How does a small helical protein hold on to a surface where positive charges, polar groups and exposed hydrocarbon lie side by side? Every charged or polar group it covers must give up some water, so each contact has a cost as well as a benefit. This is the problem posed by our target, peptidyl-prolyl cis-trans isomerase NIMA-interacting 1, or Pin1.

Target sequence: MADEEKLPPGWEKRMSRSSGRVYYFNHITNASQWERPSGGSTVGGSSKNGQGEPAKVRCSHLLVKHSQSRRPSSWRQEKITRSKEEALELINGYIQKIKSGEEDFESLASQFSDCSSAKARGDLGPFSRGQMQKPFEDASFALRTGEMSGPVFTDSGIHIILRTE

Starting minibinder, 84 residues: SKEEFIKTFMEKFKELKKENKEILESPDKKDYKKQEKKLREFLKKNFPGLSEKQINDFLDLFAVTNTGKDVSFAIKRFANILFQ

In silico complex, binder last:
């Protein structure tokens, strides 16, 4: 059966090998979900809906640092010694808790983010293209308001990004 | 006040940038430690009341940016934390 309807920017259809269920993955944000992503335009940066990409977005993030992070220290821990692999496990655990409704993003960011923005529940405020590290920027601008990324890797560590505006 | 702090910071940072533009705006990972050293020295010299914790808060916010081209994002977030 052909499904000719286009997906929003970065999204692709995949099949779960364990369940045989179709799911959706975004290669820009690393987000995955069972539900077909909605509100789609056919191409990122397109003005197909009559409103191009916004000049600014506002995001919150939860950062887990690791020993290879640019600055392997935080308000939580003077010397961060966890491996990159351990940091990813933590990030994936947080994503699961948020998706299940067990915890909310702002609560986890306040408690566990290795960024000083934890004091503002992860809020980084508004920013434009050109202001953030490229992987963070690309993920942020590919999210729609209210959407959350999967694990996003930068020199700072591994992020979960929530677009709030 | 927070607004006066941001204004003073931007004025003094402009002077730092005049002499250190290449390092502060470098996207090269090899320059990250040099950037941090320059910023730390700048903060200690111009804002001696800042604690090490507060200095590290700023350095974290600066590191989220890819360059030193527009420090206004980092300083606004830092000022909000400092004056909360």
């Amino acid at each position: 059966m052909a499904d000719e309807e286009k997906l929003p920017p970065g999204w692709e259809k995949r099949m779960s090998r364990s369940s045989g269920r179709v799911y959706y993955f975004n290669h820009i944000t690393n987000a995955s979900q069972w539900e077909r992503p909605s509100g789609g335009s056919t191409v990122g940066g397109s003005s197909k809906n009559g409103q191009g990409e916004p000049a600014k977005v506002r995001c919150s993030h939860l950062l887990v640092k690791h020993s290879q992070s640019r600055r392997p220290s935080s308000w939580r821990q003077e010397k961060i010694t966890r491996s990159k692999e351990e940091a990813l496990e933590l990030i994936n655990g947080y994503i699961q808790k948020i998706k299940s409704g067990e915890e909310d993003f702002e609560s986890l960011a306040s408690q566990f983010s290795d960024c000083s923005s934890a004091k503002a529940r992860g809020d980084l405020g508004p920013f434009s293209r050109g202001q953030m590290q490229k992987p963070f920027e690309d993920a942020s601008f590919a999210l729609r308001t209210g959407e959350m990324s999967g694990p996003v890797f930068t020199d700072s560590g591994i992020h979960i990004i929530l677009r709030t505006e | 006040s927070k607004e006066e702090f941001i204004k003073t910071f931007m004025e003094k940072f402009k002077e730092l940038k005049k002499e250190n533009k290449e390092i502060l705006e470098s996207p090269d990972k090899k320059d990250y430690k040099k950037q941090e050293k320059k910023l730390r020295e700048f903060l200690k010299k111009n804002f001696p009341g800042l604690s090490e914790k507060q200095i590290n808060d700023f350095l974290d916010l600066f590191a989220v940016t890819n360059t030193g081209k527009d420090v206004s994002f980092a300083i606004k977030r830092f000022a909000n934390i400092l004056f909360q």

The structures and outcomes here all come from computation, and none is measured in an experiment. Each design is compared with the parent sequence, meaning the best design so far, and every substitution is in the binder.

What happens when I81→A shortens a side chain on helix 4?

Result: Predicted binding is essentially unchanged. I81 rests against target S116, whereas alanine has no lasting contact, so this packing seems to contribute little. The parent sequence stays.

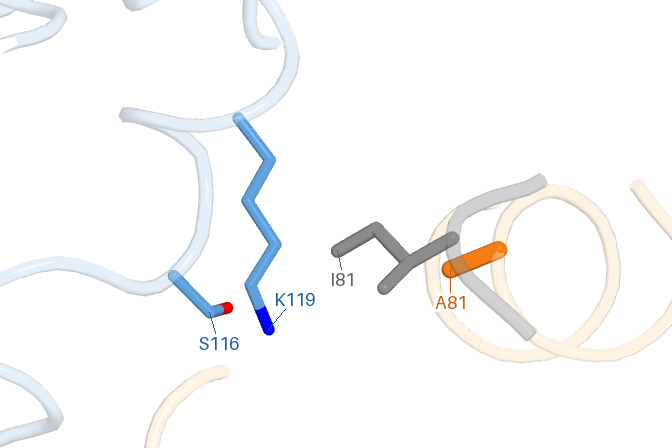
I81→A near target S116 and K119, with the old side chain in gray, the new one in orange and target residues in blue. The close-ups each come from a single predicted structure, whose polar contacts are dashed; the description keeps to bonds found in a majority of the models.

What does D57→G do on helix 3?

Result: Predicted binding is about the same, and D57 is retained. The aspartate lies against target S116 and forms a salt bridge with target K119. Glycine gives up both but hydrogen-bonds to S116 through its backbone, which may offset the loss.

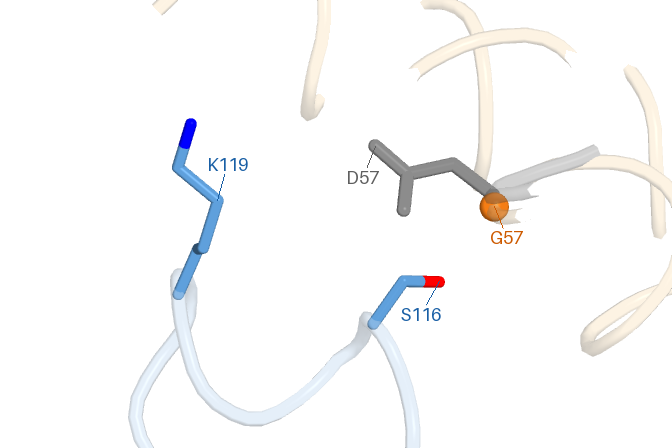
D57→G beside target S116 and K119.

How does the binder respond to F62→Y on helix 3 together with Q84→W at its C-terminus?

Result: It is neither a better nor a poorer predicted binder, and neither substitution is kept. Before and after, position 62 only grazes target R70 and position 84 only grazes target K119. Binder N66 gains packing against target M132, with no evident benefit.

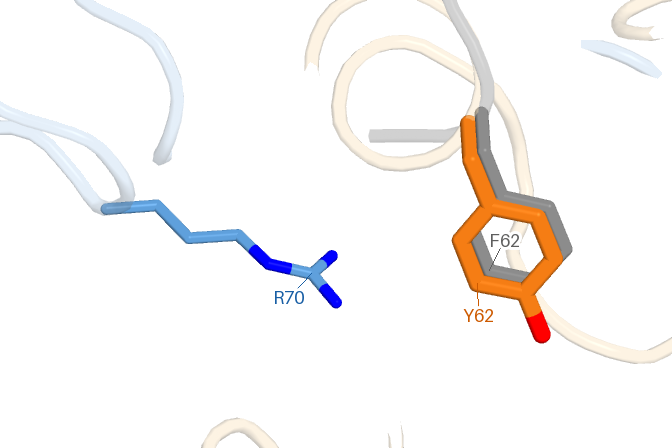
F62→Y near target R70.

What if N56→Q lengthens an amide side chain on helix 3?

Result: Predicted binding holds level, so the parent sequence stands. Both amides hydrogen-bond to target R71, which suggests that the extra methylene is easily accommodated. Binder R40 also ceases to sit near the like charge of R71, to no clear effect.

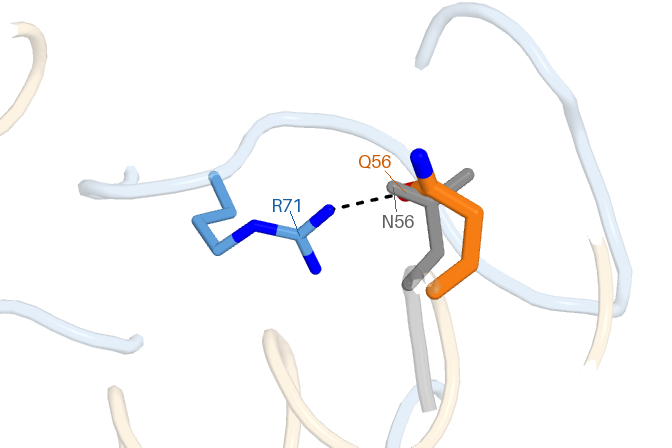
N56→Q beside target R71.

What follows from reversing a charge on helix 3 with K53→E?

Result: Predicted binding is improved, and this design becomes the parent sequence. K53 places a positive charge near target K119, while glutamate forms a salt bridge with it. Turning repulsion into attraction is the likely reason for the gain. Elsewhere, binder A63 adds a backbone hydrogen bond to target R70, and binder N66 settles against target M132.

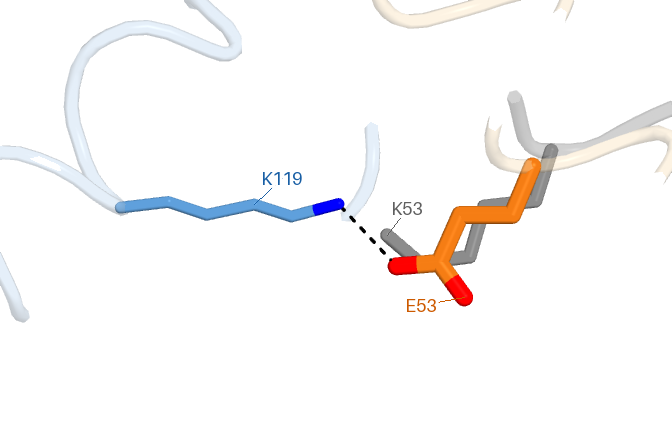
K53→E beside target K119.

How do L61→W on helix 3 and F73→T on helix 4 fare together?

Result: The design is a poorer predicted binder and is set aside. L61 only brushes the target, whereas tryptophan presses against target C115, S116, S117 and L124 and hydrogen-bonds to S116. F73 covers the hydrophobic target residues L124, F127 and M132, and threonine trades these for a hydrogen bond to target Q131. The salt bridge from binder E53 to target K119 also disappears. Bulk at 61 may shift the helix, or polarity at 73 may suit the patch badly, but the pair cannot tell us which.

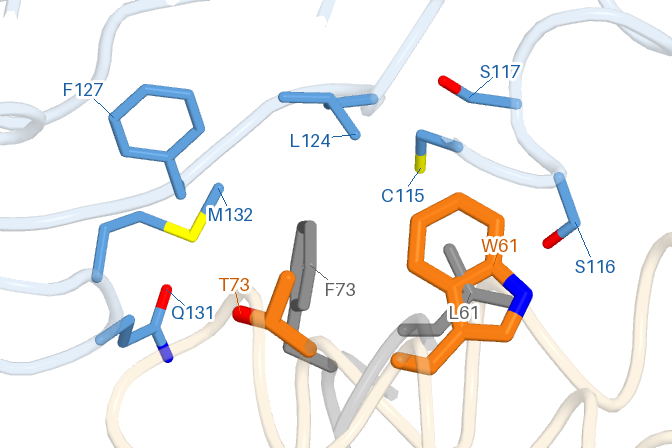
L61→W and F73→T among target C115, S116, S117, L124, F127, Q131 and M132.

What comes of placing an aromatic ring on helix 4 with R77→F?

Result: Predicted binding is reduced, and the substitution is dropped. R77 pairs with the charge of target D123 and leans on target L124. Phenylalanine packs against both, and against target S117, but has no salt bridge, and binder A63 loses contacts with target R70 and R71. A rigid ring beside these polar groups may disturb how the binder sits.

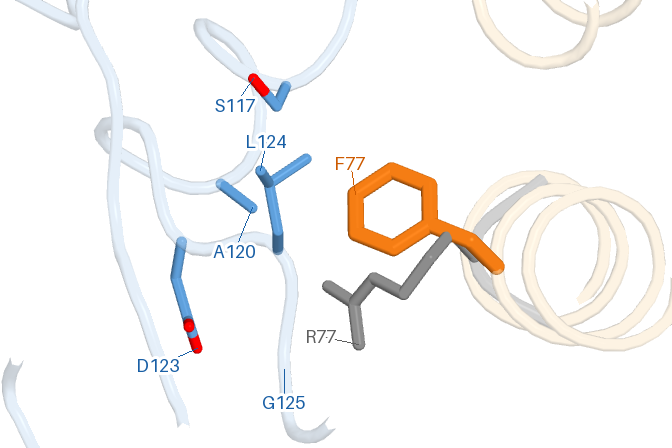
R77→F with target S117, A120, D123, L124 and G125.

What is the effect of L59→H on helix 3 combined with D70→L in the following loop?

Result: This is a poorer predicted binder, so the parent sequence stays. Histidine lies against target R71 much as leucine does. D70 hydrogen-bonds to target Q131, while L70 finds no stable partner. That lost bond is a plausible cause, despite new bonds from binder N66 and R77 to the target backbone, although this design alone cannot separate the substitutions.

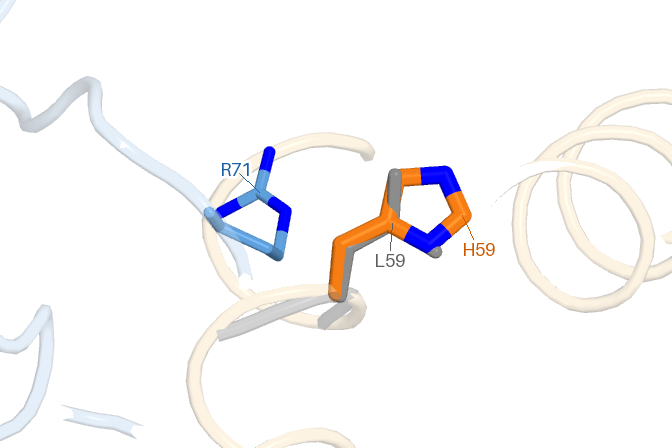
L59→H beside target R71.

What happens when two neighbours on helix 3 change at once, N56→G and D57→T?

Result: Predicted binding is reduced, and neither is carried forward. Glycine loses the hydrogen bond to target R71. Threonine stays against target S116 and hydrogen-bonds to it, but forfeits the salt bridge to target K119. Since D57→G loses that bridge without penalty, the cost may come from a flexible glycine at 56 or from the combined losses, which extend to contacts of binder A63 and N66.

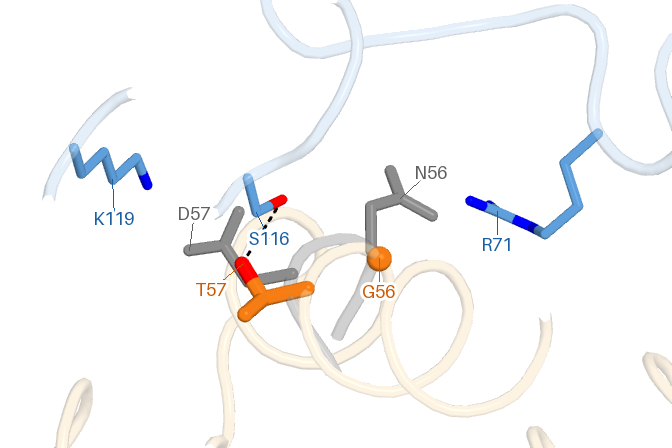
N56→G and D57→T with target R71, S116 and K119.

How does I81→M, an unbranched side chain on helix 4, compare?

Result: Predicted binding is effectively unchanged, and I81 stays. In this parent sequence isoleucine only skims target S116 and K119. Methionine makes fuller contact with S116, while binder E36 loses its packing against target R71. As with alanine, the position appears tolerant.

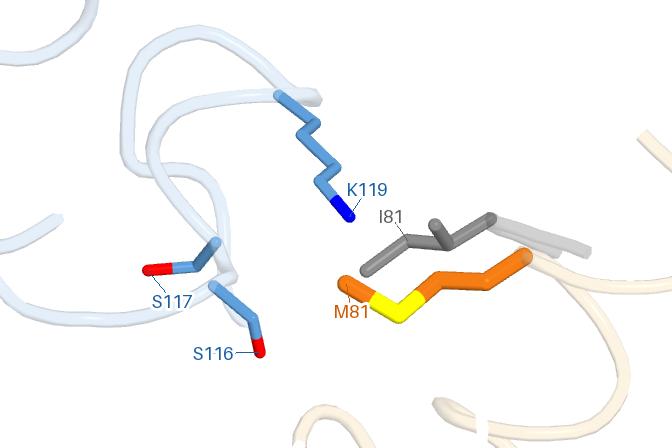
I81→M near target S116, S117 and K119.

What does an added hydroxyl on helix 1, F13→Y, do?

Result: The design is a comparable predicted binder and is not adopted. Neither ring makes sustained contact with the target, so the hydroxyl presumably has nothing to offer the interface.

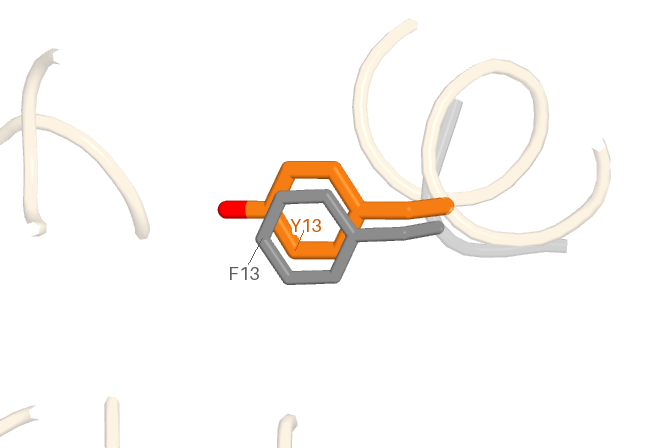
F13→Y, with no target residue close enough to be drawn.

What if N66→G removes a side chain from the loop after helix 3?

Result: Predicted binding stays about level, and N66 remains. Asparagine makes a backbone-to-backbone hydrogen bond with target Q131 and packs against target M132, while glycine has only glancing contacts. Binder T65 gains a backbone bond to target Q133, so the loop may be exchanging one attachment for another.

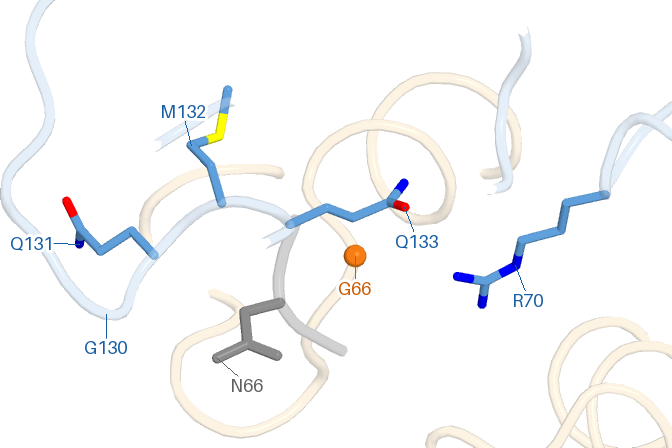
N66→G near target R70, G130, Q131, M132 and Q133.

How does the interface respond to A63→K on helix 3?

Result: Predicted binding is reduced, so alanine is kept. A63 nestles against target R70 and R71, and its backbone hydrogen-bonds to target R70, Q133 and S156. Lysine preserves these contacts but brings a positive charge close to R70. Binder Q35 also loses its hydrogen bond to R70, and binder E36 its packing against R71. Repulsion and crowding are both reasonable explanations.

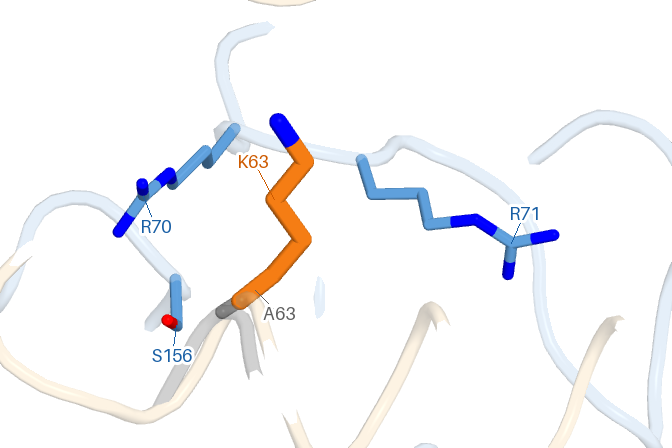
A63→K with target R70, R71 and S156.

What happens when R77→A cuts a helix 4 side chain down to a methyl group?

Result: The design is a better predicted binder and becomes the parent sequence. Alanine gives up the salt bridge to target D123 and scarcely reaches target L124, so its own contacts do not explain the gain. However, binder D70 now packs against target Q131 and binder S72 hydrogen-bonds to it, even as binder K76 approaches the like charge of target K56. A small residue may let this region settle in a way that arginine and phenylalanine do not.

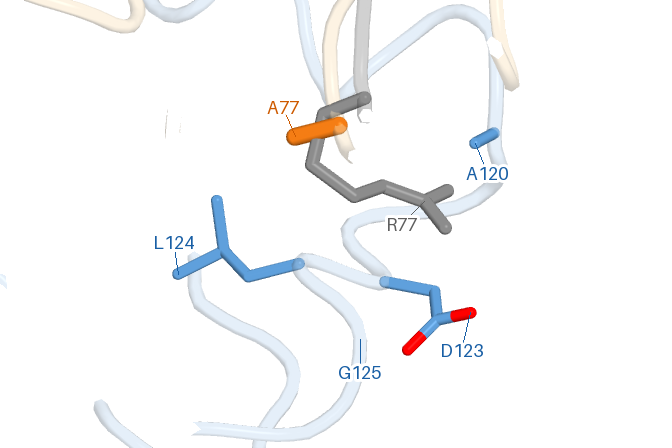
R77→A near target A120, D123, L124 and G125.

What does the loop substitution D70→L do by itself?

Result: It gives a poorer predicted binder, and D70 stays. Aspartate both hydrogen-bonds to target Q131 and packs against it, whereas leucine merely brushes target G130 and Q131. A hydrocarbon side chain cannot replace that bond, which probably accounts for the loss and may also account for the earlier result with L59→H.

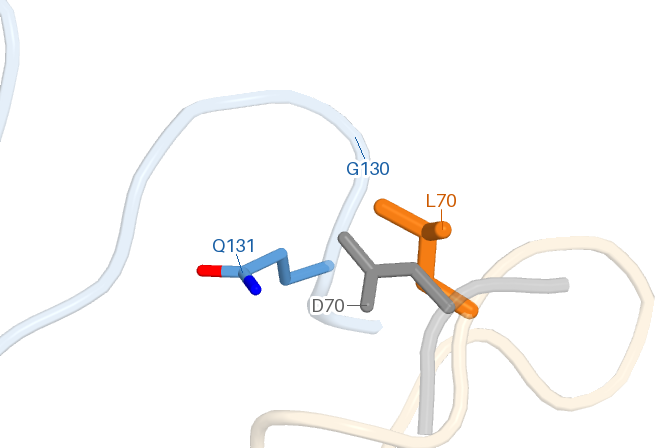
D70→L beside target G130 and Q131.

What do we get from I23→L on helix 1 together with F73→V on helix 4?

Result: Predicted binding is improved, and both substitutions enter the parent sequence. Position 23 has no lasting target contact in either form. Valine keeps the packing against target Q131 and M132 but releases target L124 and F127. Around it, binder V64 moves from M132 to target C115, binder T65 takes up M132, and binder D57 packs against target K119. Binder K29 loses its salt bridge to target D155, and binder L59 its contact with target R71. The smaller hydrophobic residue may permit a better overall fit, but neither substitution is tested alone, so the credit belongs to the pair.

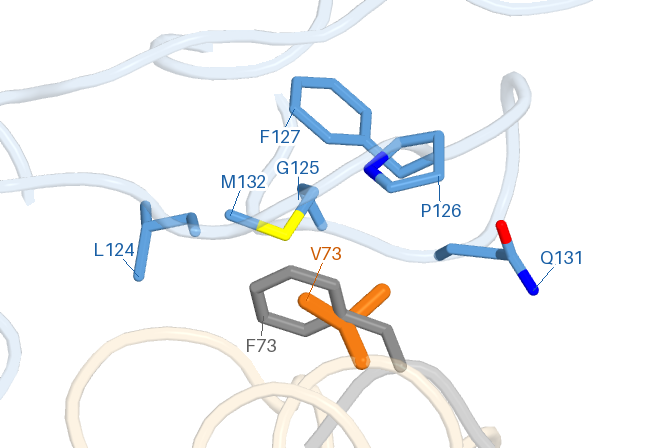
F73→V with target L124, G125, P126, F127, Q131 and M132.

What changes when V64→L adds a carbon on helix 3?

Result: Predicted binding is much the same, and V64 is retained. Valine touches target C115, while leucine reaches target H61, L124 and M132 and makes a backbone hydrogen bond with target Q133. Binder D57 and A63 each lose some contact, so the gains and losses may cancel.

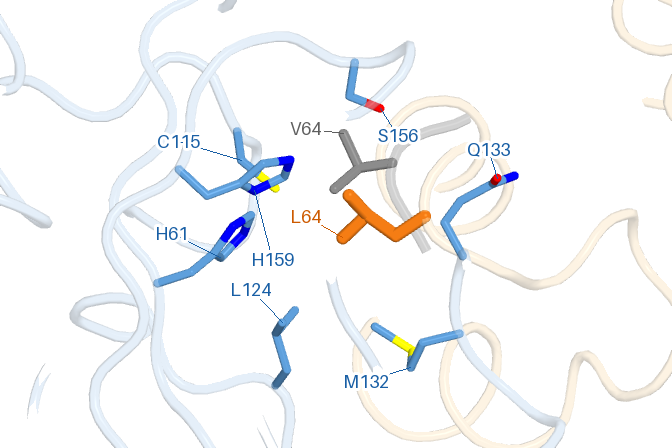
V64→L among target H61, C115, L124, M132 and Q133.

How does a positive charge on helix 3, N56→R, affect the design?

Result: Predicted binding shows no clear change, and the parent sequence stands. Arginine loses the hydrogen bond to target R71 and only grazes that residue and target S116, while binder R40 is no longer near R71. The bond at position 56 therefore seems dispensable in this setting.

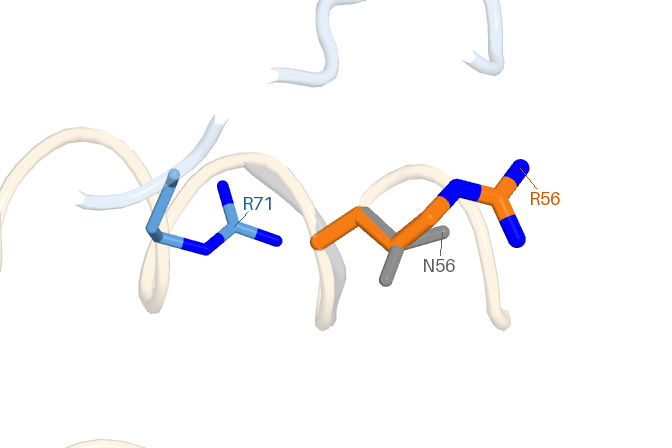
N56→R near target R71.

The best design overall carries I23→L, K53→E, F73→V and R77→A, and it is a far better predicted binder than the start, with a confidently modelled interface.

Final sequence: SKEEFIKTFMEKFKELKKENKELLESPDKKDYKKQEKKLREFLKKNFPGLSEEQINDFLDLFAVTNTGKDVSVAIKAFANILFQ

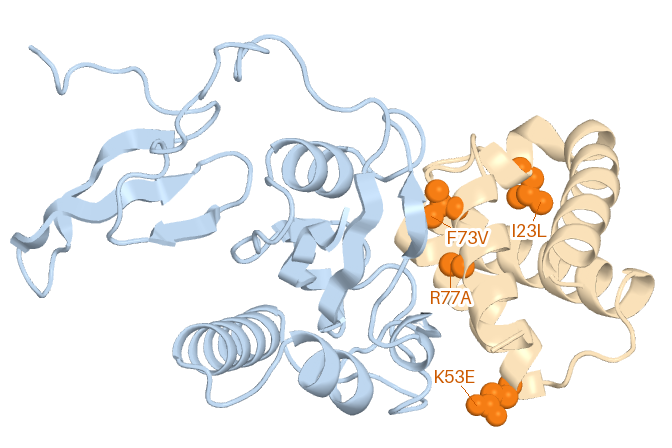
The whole final complex, with the target in pale blue, the binder in pale orange and the side chains that differ from the start as orange spheres.

What, then, does this target want from a binder? Along helix 3, the predictions favor acidic side chains facing the target's basic ones. Binder E53 and D57 pair with target K119, and binder D60 with target K65 and R71. From helix 2, binder E36 also pairs with R71, while binder Y32 and Q35 hold target R70. Of these, only E53 is shown by a substitution to help predicted binding. D57 can be replaced by glycine in the starting design, and the others are untested.

Toward the target's hydrophobic patch, the predictions favor modest side chains: binder V64 against target C115, binder T65 and V73 against target M132, and alanine at 77. The evidence for V73 comes only in company with L23. They also favor a small residue at binder position 63 and a hydrogen-bonding partner for target Q131 at position 70, supported by binder S72.

The changes to avoid, by these predictions, are lysine at 63, leucine at 70, a bulky residue at 77, and the pairs W61 with T73 and G56 with T57. Binder positions 13, 62, 64, 66, 81 and 84 tolerate the substitutions tried. Extra contact at one residue does not reliably improve predicted binding, which appears to depend more on matched charges and on side chains that leave the rest of the interface room to fit.